A two-helix minibinder against a chlamydial type III secretion chaperone

A tryptophan, the only one in the target, sits toward one end of a long, largely hydrophobic site made mostly of helices. The target is type III secretion specific chlamydia chaperone 3 from Parachlamydiales, or possibly one domain of it. All structures here are modeled, and every effect on binding is a prediction drawn from them rather than a measurement.

Target sequence: MDRMEEFQIPKDVIKKLKNVDLIRQEMSEGKNLKDIIGYTDETMEKFYGAAYRLFQAKEYEKASDAFLFLTTLDPQVHNYWLGLGMSEQLKKEYEGALVAYGMAVMTEMSNPVPHYHSASCYLAVGDDENAKASLLLAIEYAGEQEHFFKIKQQAESALTQLSK

Starting binder, 65 residues: MKLTKKEEKILTKRFKRFIKYLFKNWFEEDGDLSKSEIKEFEKEFNELAEILGIYPGEIFDKLIK

Co-folded model of the target and the binder:
């Protein structure tokens, strides 16, 4: 019962969600669908855990479905967009992956990770100019931050190979 | 950005697939819920999936193909 109560959606909320004009107005005021539904951060973390486990199991189509669900509920969370992009990329759906990585950038403008993955997508489709631009951004935003050191080295290596 | 009805149905289908995964892994294998409780809960989540399919913008058009 407690698990059902956590995920159950009251019928008045369901009715409210069907009023598109009202929901779009509330979203323009800063509310996310998760807020309107009443999902807590703990519930959202359970959804994210499920998406992550699907990705780790290499079930990329289902992982993509899960991350898309998460981005719809809360489009401000960087890792939801990054997970969506990575799932789409591993499905070789590069156009969709690039859109998701672009959204990840918008959630954390200084994070090098989506730029690095975007570069991988551009390389896969033969767009060397955008790949180079993305690698340079990844290097710039990684800066001297220790936890980004490996991704910076990978970006520098890829840039060197592209410049040959 | 307003999706076509076809695009809304594709999003709904994708959301229902994730919901099916959640039910399998959280509720059916746990054994805490009766069959009727699971069916009612699944109905509510499927209704949510249908509703969520009408709220994506231009960005989701690229992701539902």
């Amino acid at each position: 019962m407690d698990r059902m109560e956590e995920f159950q959606i009251p019928k008045d909320v369901i009715k409210k969600l069907k009023n598109v004009d009202l929901i779009r107005q509330e979203m323009s005021e800063g509310k996310n669908l998760k807020d309107i539904i009443g999902y807590t951060d703990e519930t959202m973390e359970k959804f994210y855990g499920a998406a992550y486990r699907l990705f780790q199991a290499k079930e990329y189509e289902k992982a993509s479905d899960a991350f898309l669900f998460l981005t719809t509920l809360d489009p401000q969370v960087h890792n939801y967009w990054l997970g969506l992009g990575m799932s789409e990329q591993l499905k070789k759906e590069y156009e969709g992956a690039l859109v998701a990585y672009g959204m990840a950038v918008m959630t954390e403008m200084s994070n090098p990770v989506p730029h690095y993955h975007s570069a991988s997508c551009y390389l896969a489709v033969g767009d060397d100019e955008n790949a180079k631009a993305s690698l340079l951004l990844a290097i710039e935003y990684a800066g001297e931050q220790e936890h980004f050191f490996k991704i910076k080295q990978q970006a520098e290596s890829a840039l060197t190979q592209l410049s040959k | 950005m307003k999706l076509t009805k076809k695009e809304e149905k594709i999003l709904t289908k994708r959301f229902k697939r994730f919901i099916k995964y959640l039910f399998k892994n959280w509720f059916e294998e746990d054994g805490d819920l009766s069959k009727s409780e699971i069916k009612e809960f699944e109905k509510e989540f499927n209704e949510l999936a249908e509703i969520l399919g009408i709220y994506p913008g231009e960005i989701f058009d690229k992701l539902i193909k």

The binder's first helix lays Phe15 and Phe18 against target Phe69, and Trp26 and Phe27 against target Phe7, while its Arg14 and Arg17 pair with target Asp65. Its second helix runs past target Ile9 and Leu17 toward that tryptophan, Trp81. Substitutions are always in the binder, and each variant is compared with the parent, the best design up to that point.

Relative to the parent, Glu37Leu/Glu44Arg/Glu47Ala/Phe60Ile is predicted to make the interaction much weaker. In the parent's second helix, Glu47 forms a salt bridge with target Lys18 and Phe60 rests on target Trp81, while the other two glutamates only graze the target. Alanine cannot make that bridge, but the variant has no reliable pose, so the cause stays open.

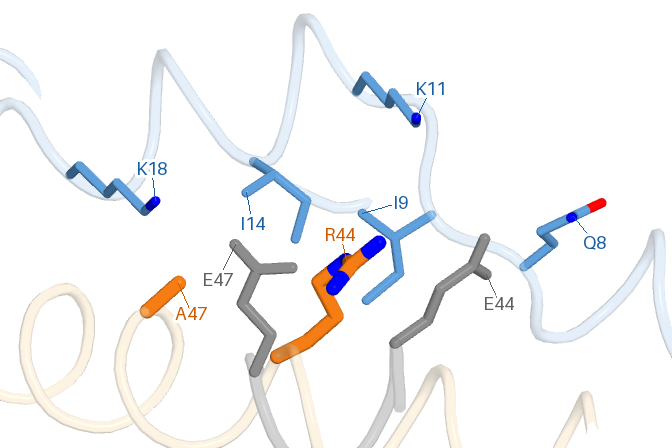
Glu44Arg and Glu47Ala overlaid on the parent's pose near target Gln8, Ile9 and Lys18, with old side chains gray, new ones orange and target residues blue. Throughout, dashed lines are the polar contacts of just the one model drawn; the description keeps to bonds found in a majority of the models.

With Tyr21Ala/Glu44Ile/Glu47Val/Ile54Pro, the binder is expected to grip far worse. Again the model cannot place it with confidence. Tyr21, in the first helix, had covered target Ala50 and Leu54, and Ile54, in the second, had touched target Val20. Alanine gives up a ring and proline tends to disrupt helices, so either could contribute.

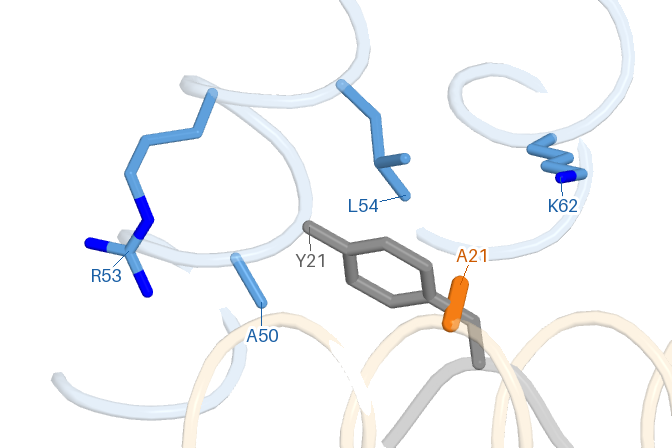
Tyr21Ala beside target Ala50, Arg53 and Leu54.

The Lys62Arg complex is computed to hold together about as tightly as the parent's. Near the end of the second helix, the lysine lies on target Val99 and pairs with target Glu95. The arginine instead meets target Met27 and hydrogen bonds to its backbone, apparently an even trade.

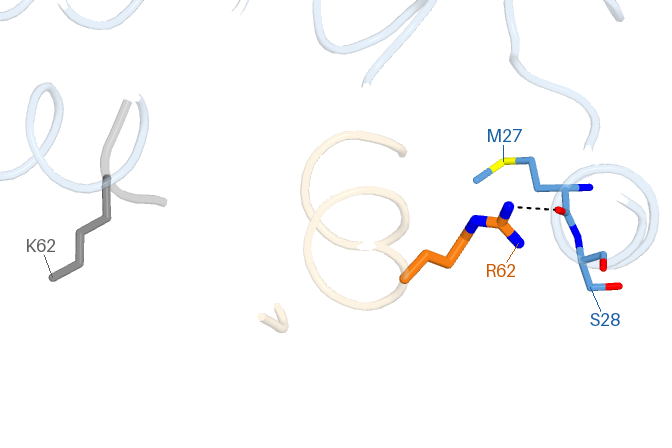
Lys62Arg by target Met27 and Ser28, with the old binder overlaid on the new pose.

The Leu33Tyr/Glu44Gln variant probably binds much better, by prediction, and becomes the parent. In the binder's connecting loop, Leu33 only leaned on target Met4. The tyrosine keeps that contact and adds hydrogen bonds to target Asp2 and the backbone of target Arg3. A ring with a polar tip seems well suited to this mixed surface. Gln44 just brushes target Gln8, as the glutamate did, but it removes a charge, and the two substitutions cannot be credited separately.

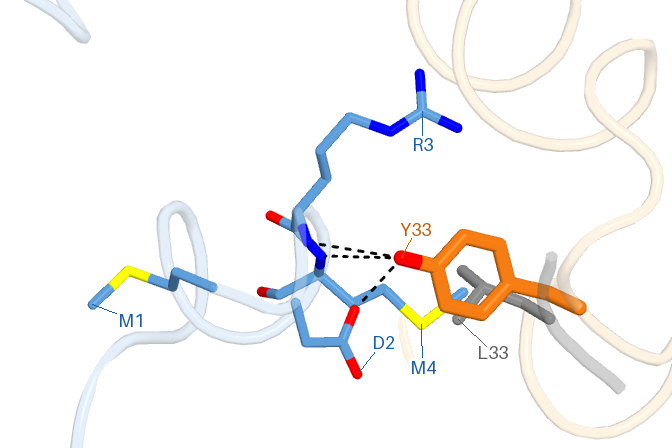
Leu33Tyr against target Asp2, Arg3 and Met4.

Against this new parent, Arg14Tyr/Ile54Gln/Phe60Lys/Ile64Tyr greatly weakens the modeled interaction. Arg14 had hydrogen bonded to target Ser64 and bridged target Asp65 and Glu88, whereas tyrosine merely lies against Asp65. Gln54 and Lys60 largely give up hydrophobic contacts with target Val20 and Trp81, respectively, and position 64 stays marginal. Removing a positive charge from between two carboxylates is a plausible cause, though not an isolated one.

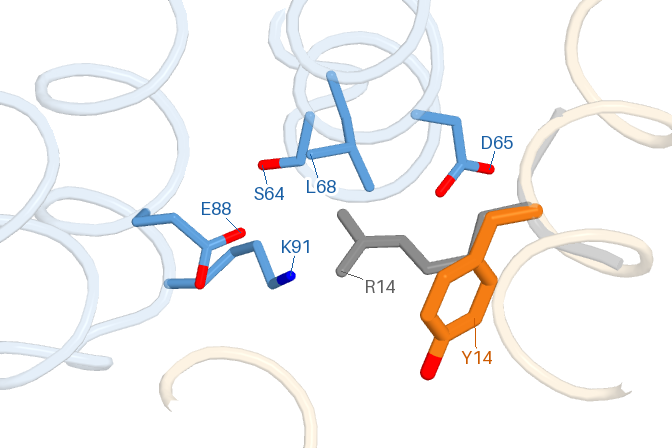
Arg14Tyr among target Ser64, Asp65, Glu88 and Lys91.

With Glu29Lys/Lys62Leu, the predicted grip is about the same. Position 29, in the first helix, has no lasting target contact with either charge. Leu62 exchanges the salt bridge to target Glu95 for contact with target Met27 and Ser28, suggesting that the bridge is replaceable.

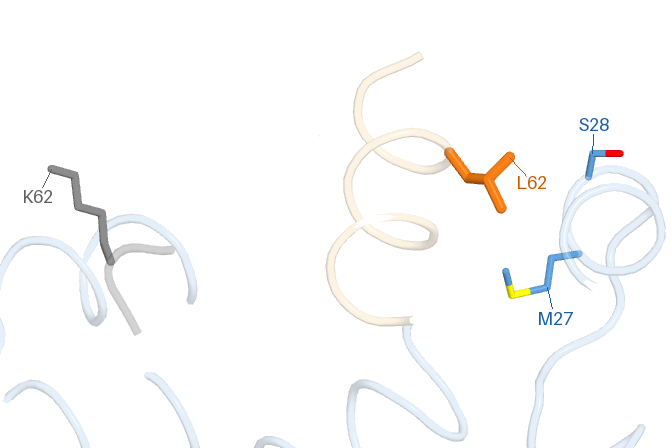
Lys62Leu near target Met27 and Ser28, with the old binder overlaid on the new pose.

The Arg17Asn/Ile54Thr/Tyr55Leu/Lys62Asn complex is expected to be less tight than the parent's. Tyr55, in the second helix, had hydrogen bonded to the backbone of target Leu17 while nestling among target Val20, Ile23, Arg24, Met27 and Leu33. Leucine reaches only the last of these, and Thr54 lets go of Val20. Asn17 keeps a hydrogen bond to target Asp65, and Asn62 moves to target Met27. The vacated tyrosine site looks the likeliest cost.

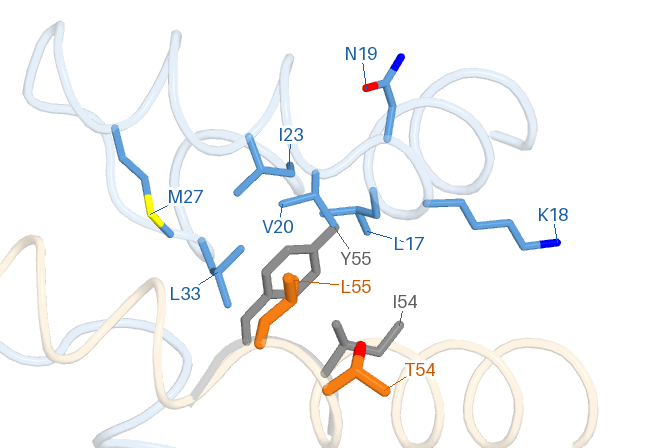
Tyr55Leu and Ile54Thr facing target Leu17, Val20, Ile23 and Leu33.

The Tyr55Met variant binds far worse, according to the prediction. Like leucine, methionine retains only target Leu33 and has no hydroxyl for the backbone of target Leu17. Because this substitution stands alone, it argues that hydrophobicity is not enough here, and that the tyrosine's shape, its hydrogen bond or both matter.

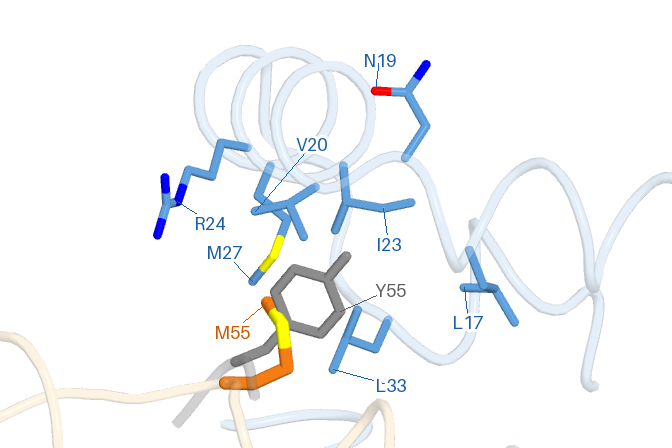
Tyr55Met by target Leu17, Val20, Ile23 and Leu33.

Relative to the parent, Phe60Ser makes the computed interaction neither stronger nor weaker. The ring leaves target Leu68 and Trp81, and the serine touches target Val99. Binder Ile59 picks up Leu68, which may compensate. Despite its size, this phenylalanine appears dispensable.

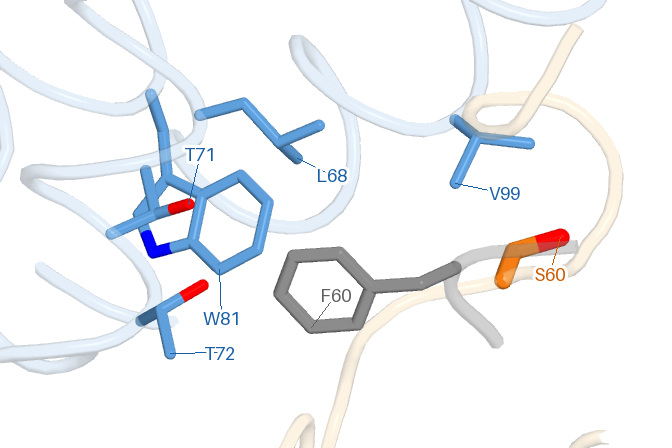
Phe60Ser near target Leu68, Trp81 and Val99.

With Phe27Lys, the binder is predicted to grip worse. Late in the first helix, the phenylalanine covers target Arg3, Met4 and Phe7, while lysine finds no stable partner. Neighboring Trp26 also loses its backbone hydrogen bond to Arg3 and its contacts with target Lys46 and Phe47. A positive charge is presumably a poor match for a hydrophobic patch bordered by arginine.

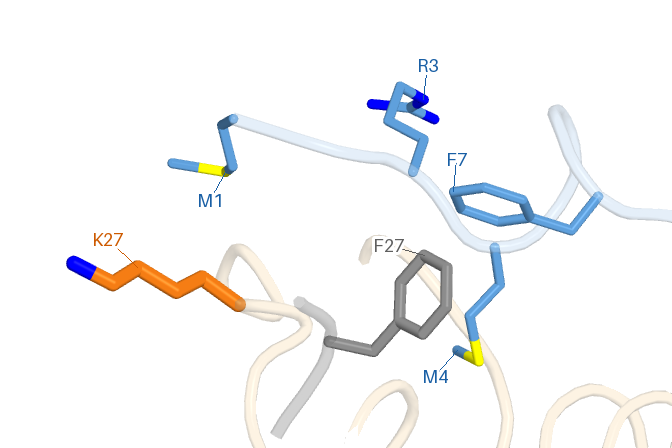
Phe27Lys beside target Arg3, Met4 and Phe7.

The Phe41Leu complex is modeled as tighter than the parent's, and the substitution is carried forward. From the second helix, leucine touches the same target residues as phenylalanine did: Met4, Phe7 and Gln8. Nearby, binder Gln44 gains a hydrogen bond to the backbone of target Ile9 and binder Phe45 reaches that isoleucine, although binder Asp30 loses its salt bridge to target Arg3. The smaller side chain may let the helix settle better, but the contacts do not establish this.

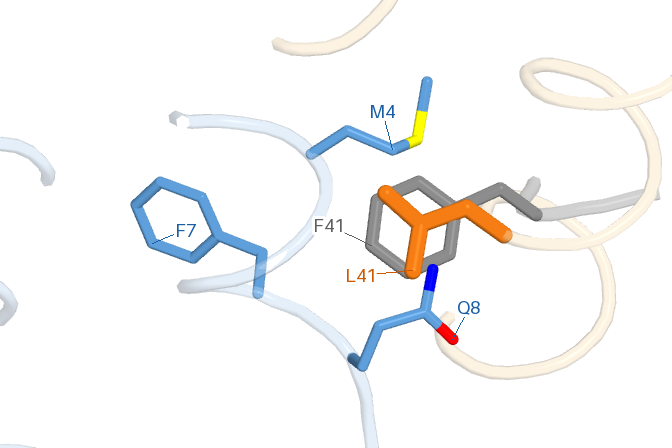
Phe41Leu against target Met4, Phe7 and Gln8.

The Glu37Phe/Leu48Ile variant probably binds much worse in the model. Phe37 makes fuller contact with target Met4 than the glutamate did, and Ile48 keeps the leucine's partners, target Ile9 and Ile37. However, binder Tyr33 loses its hydrogen bond to target Asp2, and binder Phe45 leaves Ile9. Crowding or the branching of isoleucine could be responsible, though the contacts hardly account for so large a drop.

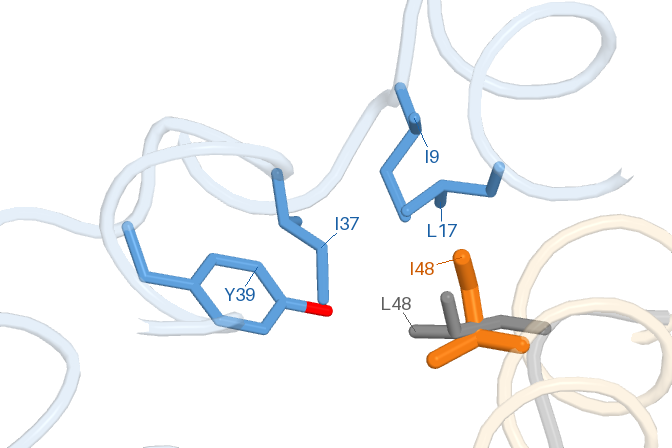
Leu48Ile among target Ile9, Leu17, Ile37 and Tyr39.

Compared with the parent, Arg17Ile weakens the predicted interaction. The arginine reaches from the first helix to form a salt bridge with target Asp65, which isoleucine scarcely touches. The likely problem is that a hydrocarbon side chain offers the carboxylate no polar partner.

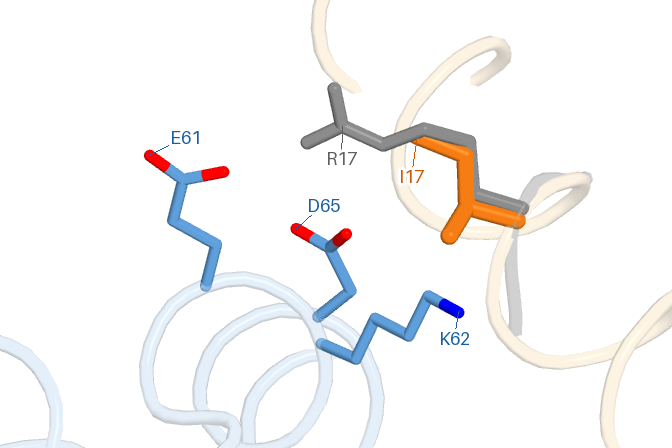
Arg17Ile facing target Glu61, Lys62 and Asp65.

With Leu52Glu/Tyr55Phe, the expected grip is far worse. Leu52, in the second helix, had sat among target Leu33, Phe69 and Leu73, an unwelcoming place for a charge, and the glutamate only skims target Val20. Phe55 lacks the hydroxyl that bonded to target Leu17 and moves to target Thr72. Since both change together, the hydroxyl's own worth remains unknown.

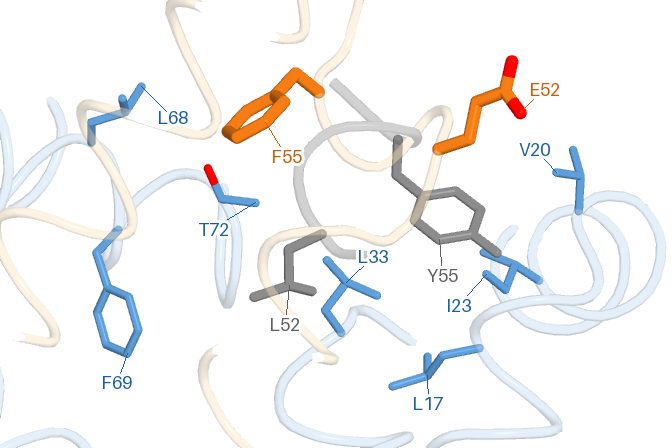
Tyr55Phe and Leu52Glu near target Leu17, Leu33, Phe69 and Thr72.

The Phe18Leu/Leu48Arg/Tyr55Glu/Lys62Glu complex is computed to be much less tight than the parent's. No dependable pose emerges, so only the old contacts can guide us. Binder Phe18 had filled a patch including target Ala50, Leu54, Ala66 and Phe69. Shrinking it while putting charges at the largely hydrophobic sites of binder Leu48 and Tyr55 plausibly undermines both helices' contacts at once.

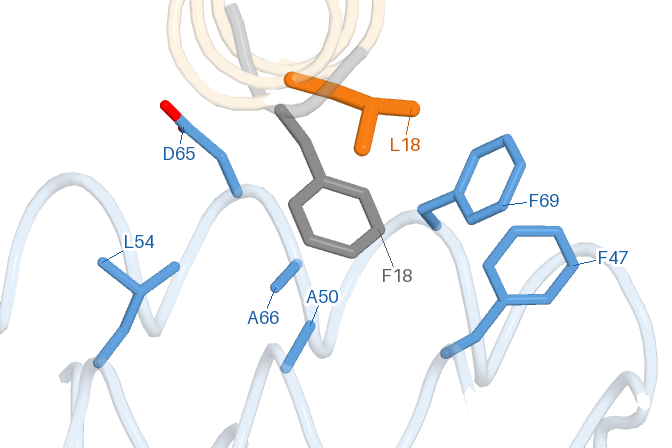
Phe18Leu overlaid on the parent's pose among target Phe47, Ala50, Leu54 and Phe69.

The Ile19Leu/Leu22Ile/Lys62Ile/Leu63Met variant probably binds better, as modeled, and becomes the parent. In the first helix, Leu19 reaches target Phe69 where isoleucine had no steady contact, and Ile22 stays on target Phe47. In the second, Ile62 trades target Glu95 and Val99 for Met27, and Met63 shifts from target Leu84 and Gly96 to Pro75, Trp81 and Met103. Flexible methionine may fit that hydrophobic cluster well, but no single substitution can claim the gain.

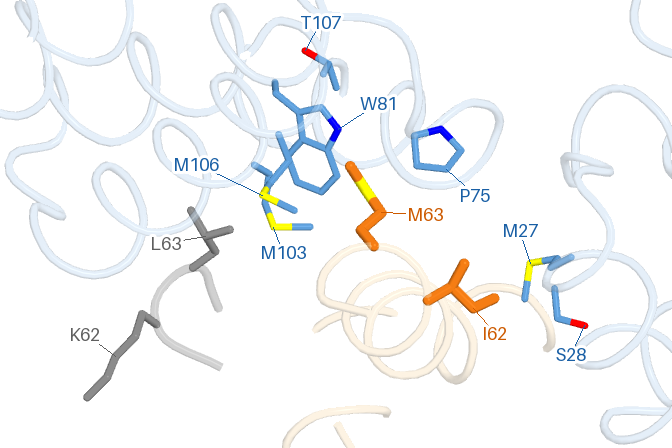
Leu63Met and Lys62Ile near target Met27, Pro75, Trp81 and Met103, with the old binder overlaid on the new pose.

Relative to this parent, Asp32Lys leaves the predicted interaction essentially unchanged. The loop aspartate had no consistent partner, and the lysine forms a salt bridge with target Asp2. Meanwhile binder Asp30 loses its bridge to target Arg3, present again in this parent, so the changes may cancel.

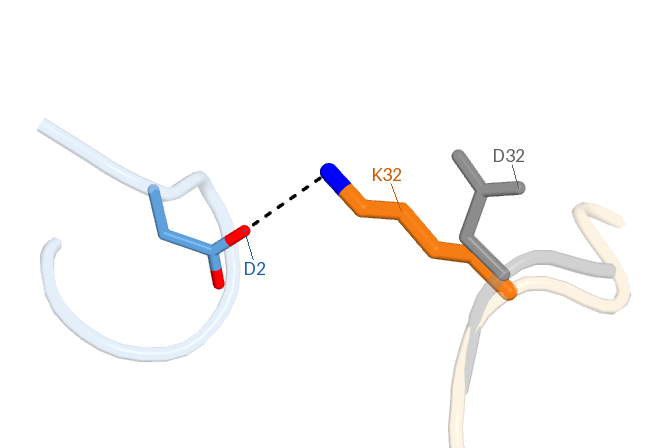
Asp32Lys next to target Asp2.

With Arg17Asn, the modeled grip is about the same. The arginine's salt bridges to target Glu61 and Asp65 give way to a hydrogen bond with Asp65. Taken with the isoleucine result in an earlier parent, this suggests that the position needs a polar partner for Asp65 more than it needs a charge.

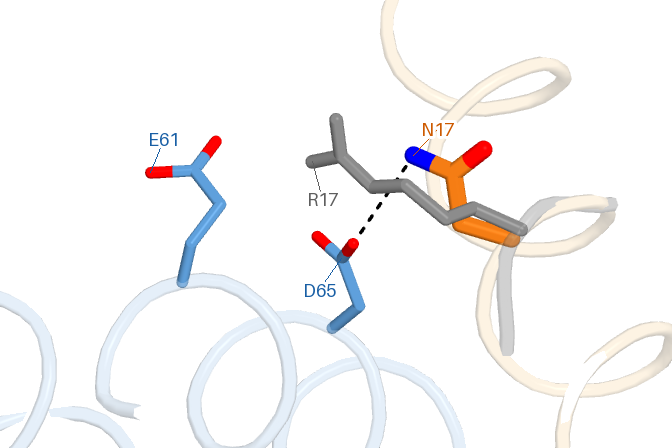
Arg17Asn facing target Glu61 and Asp65.

The best design overall carries Ile19Leu/Leu22Ile/Leu33Tyr/Phe41Leu/Glu44Gln/Lys62Ile/Leu63Met. Its interface is modeled with confidence, and it is predicted to bind far better than the starting binder.

Final sequence: MKLTKKEEKILTKRFKRFLKYIFKNWFEEDGDYSKSEIKELEKQFNELAEILGIYPGEIFDIMIK

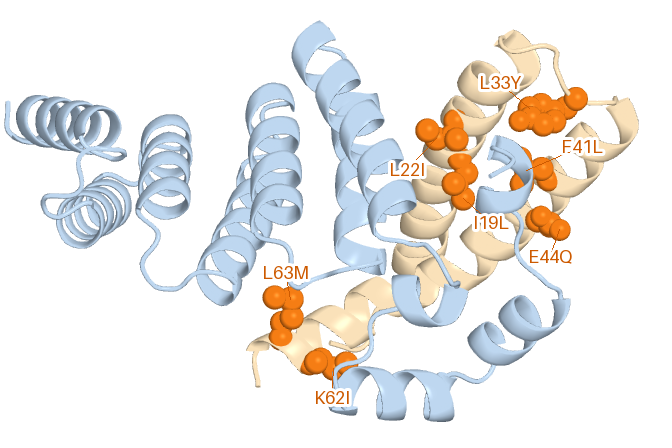
The whole final complex, with the target pale blue, the binder pale orange and side chains that differ from the start as orange spheres.

For this target, the predictions favor a broad hydrophobic face with a few well-placed polar groups. The clearest preferences, from single substitutions, are binder Tyr55 by target Leu17 and Ile23, Phe27 and Leu41 around target Met4 and Phe7, and a hydrogen bond donor at binder position 17 for target Asp65. Combined substitutions also support Tyr33 with Gln44 along the target's N-terminal stretch, and the set of Leu19, Ile22, Ile62 and Met63. They suggest, less directly, keeping binder Arg14 at the acidic patch and Phe18, Leu48 and Leu52 in their hydrophobic sites. Binder positions 29, 32, 60 and 62 look tolerant.

The predictions disfavor aliphatic replacements for Tyr55, isoleucine at position 17 and lysine at position 27, and they warn more tentatively against charges at 48 or 52 and proline within the second helix. Extra bulk or a new salt bridge is not, in itself, enough to improve predicted binding.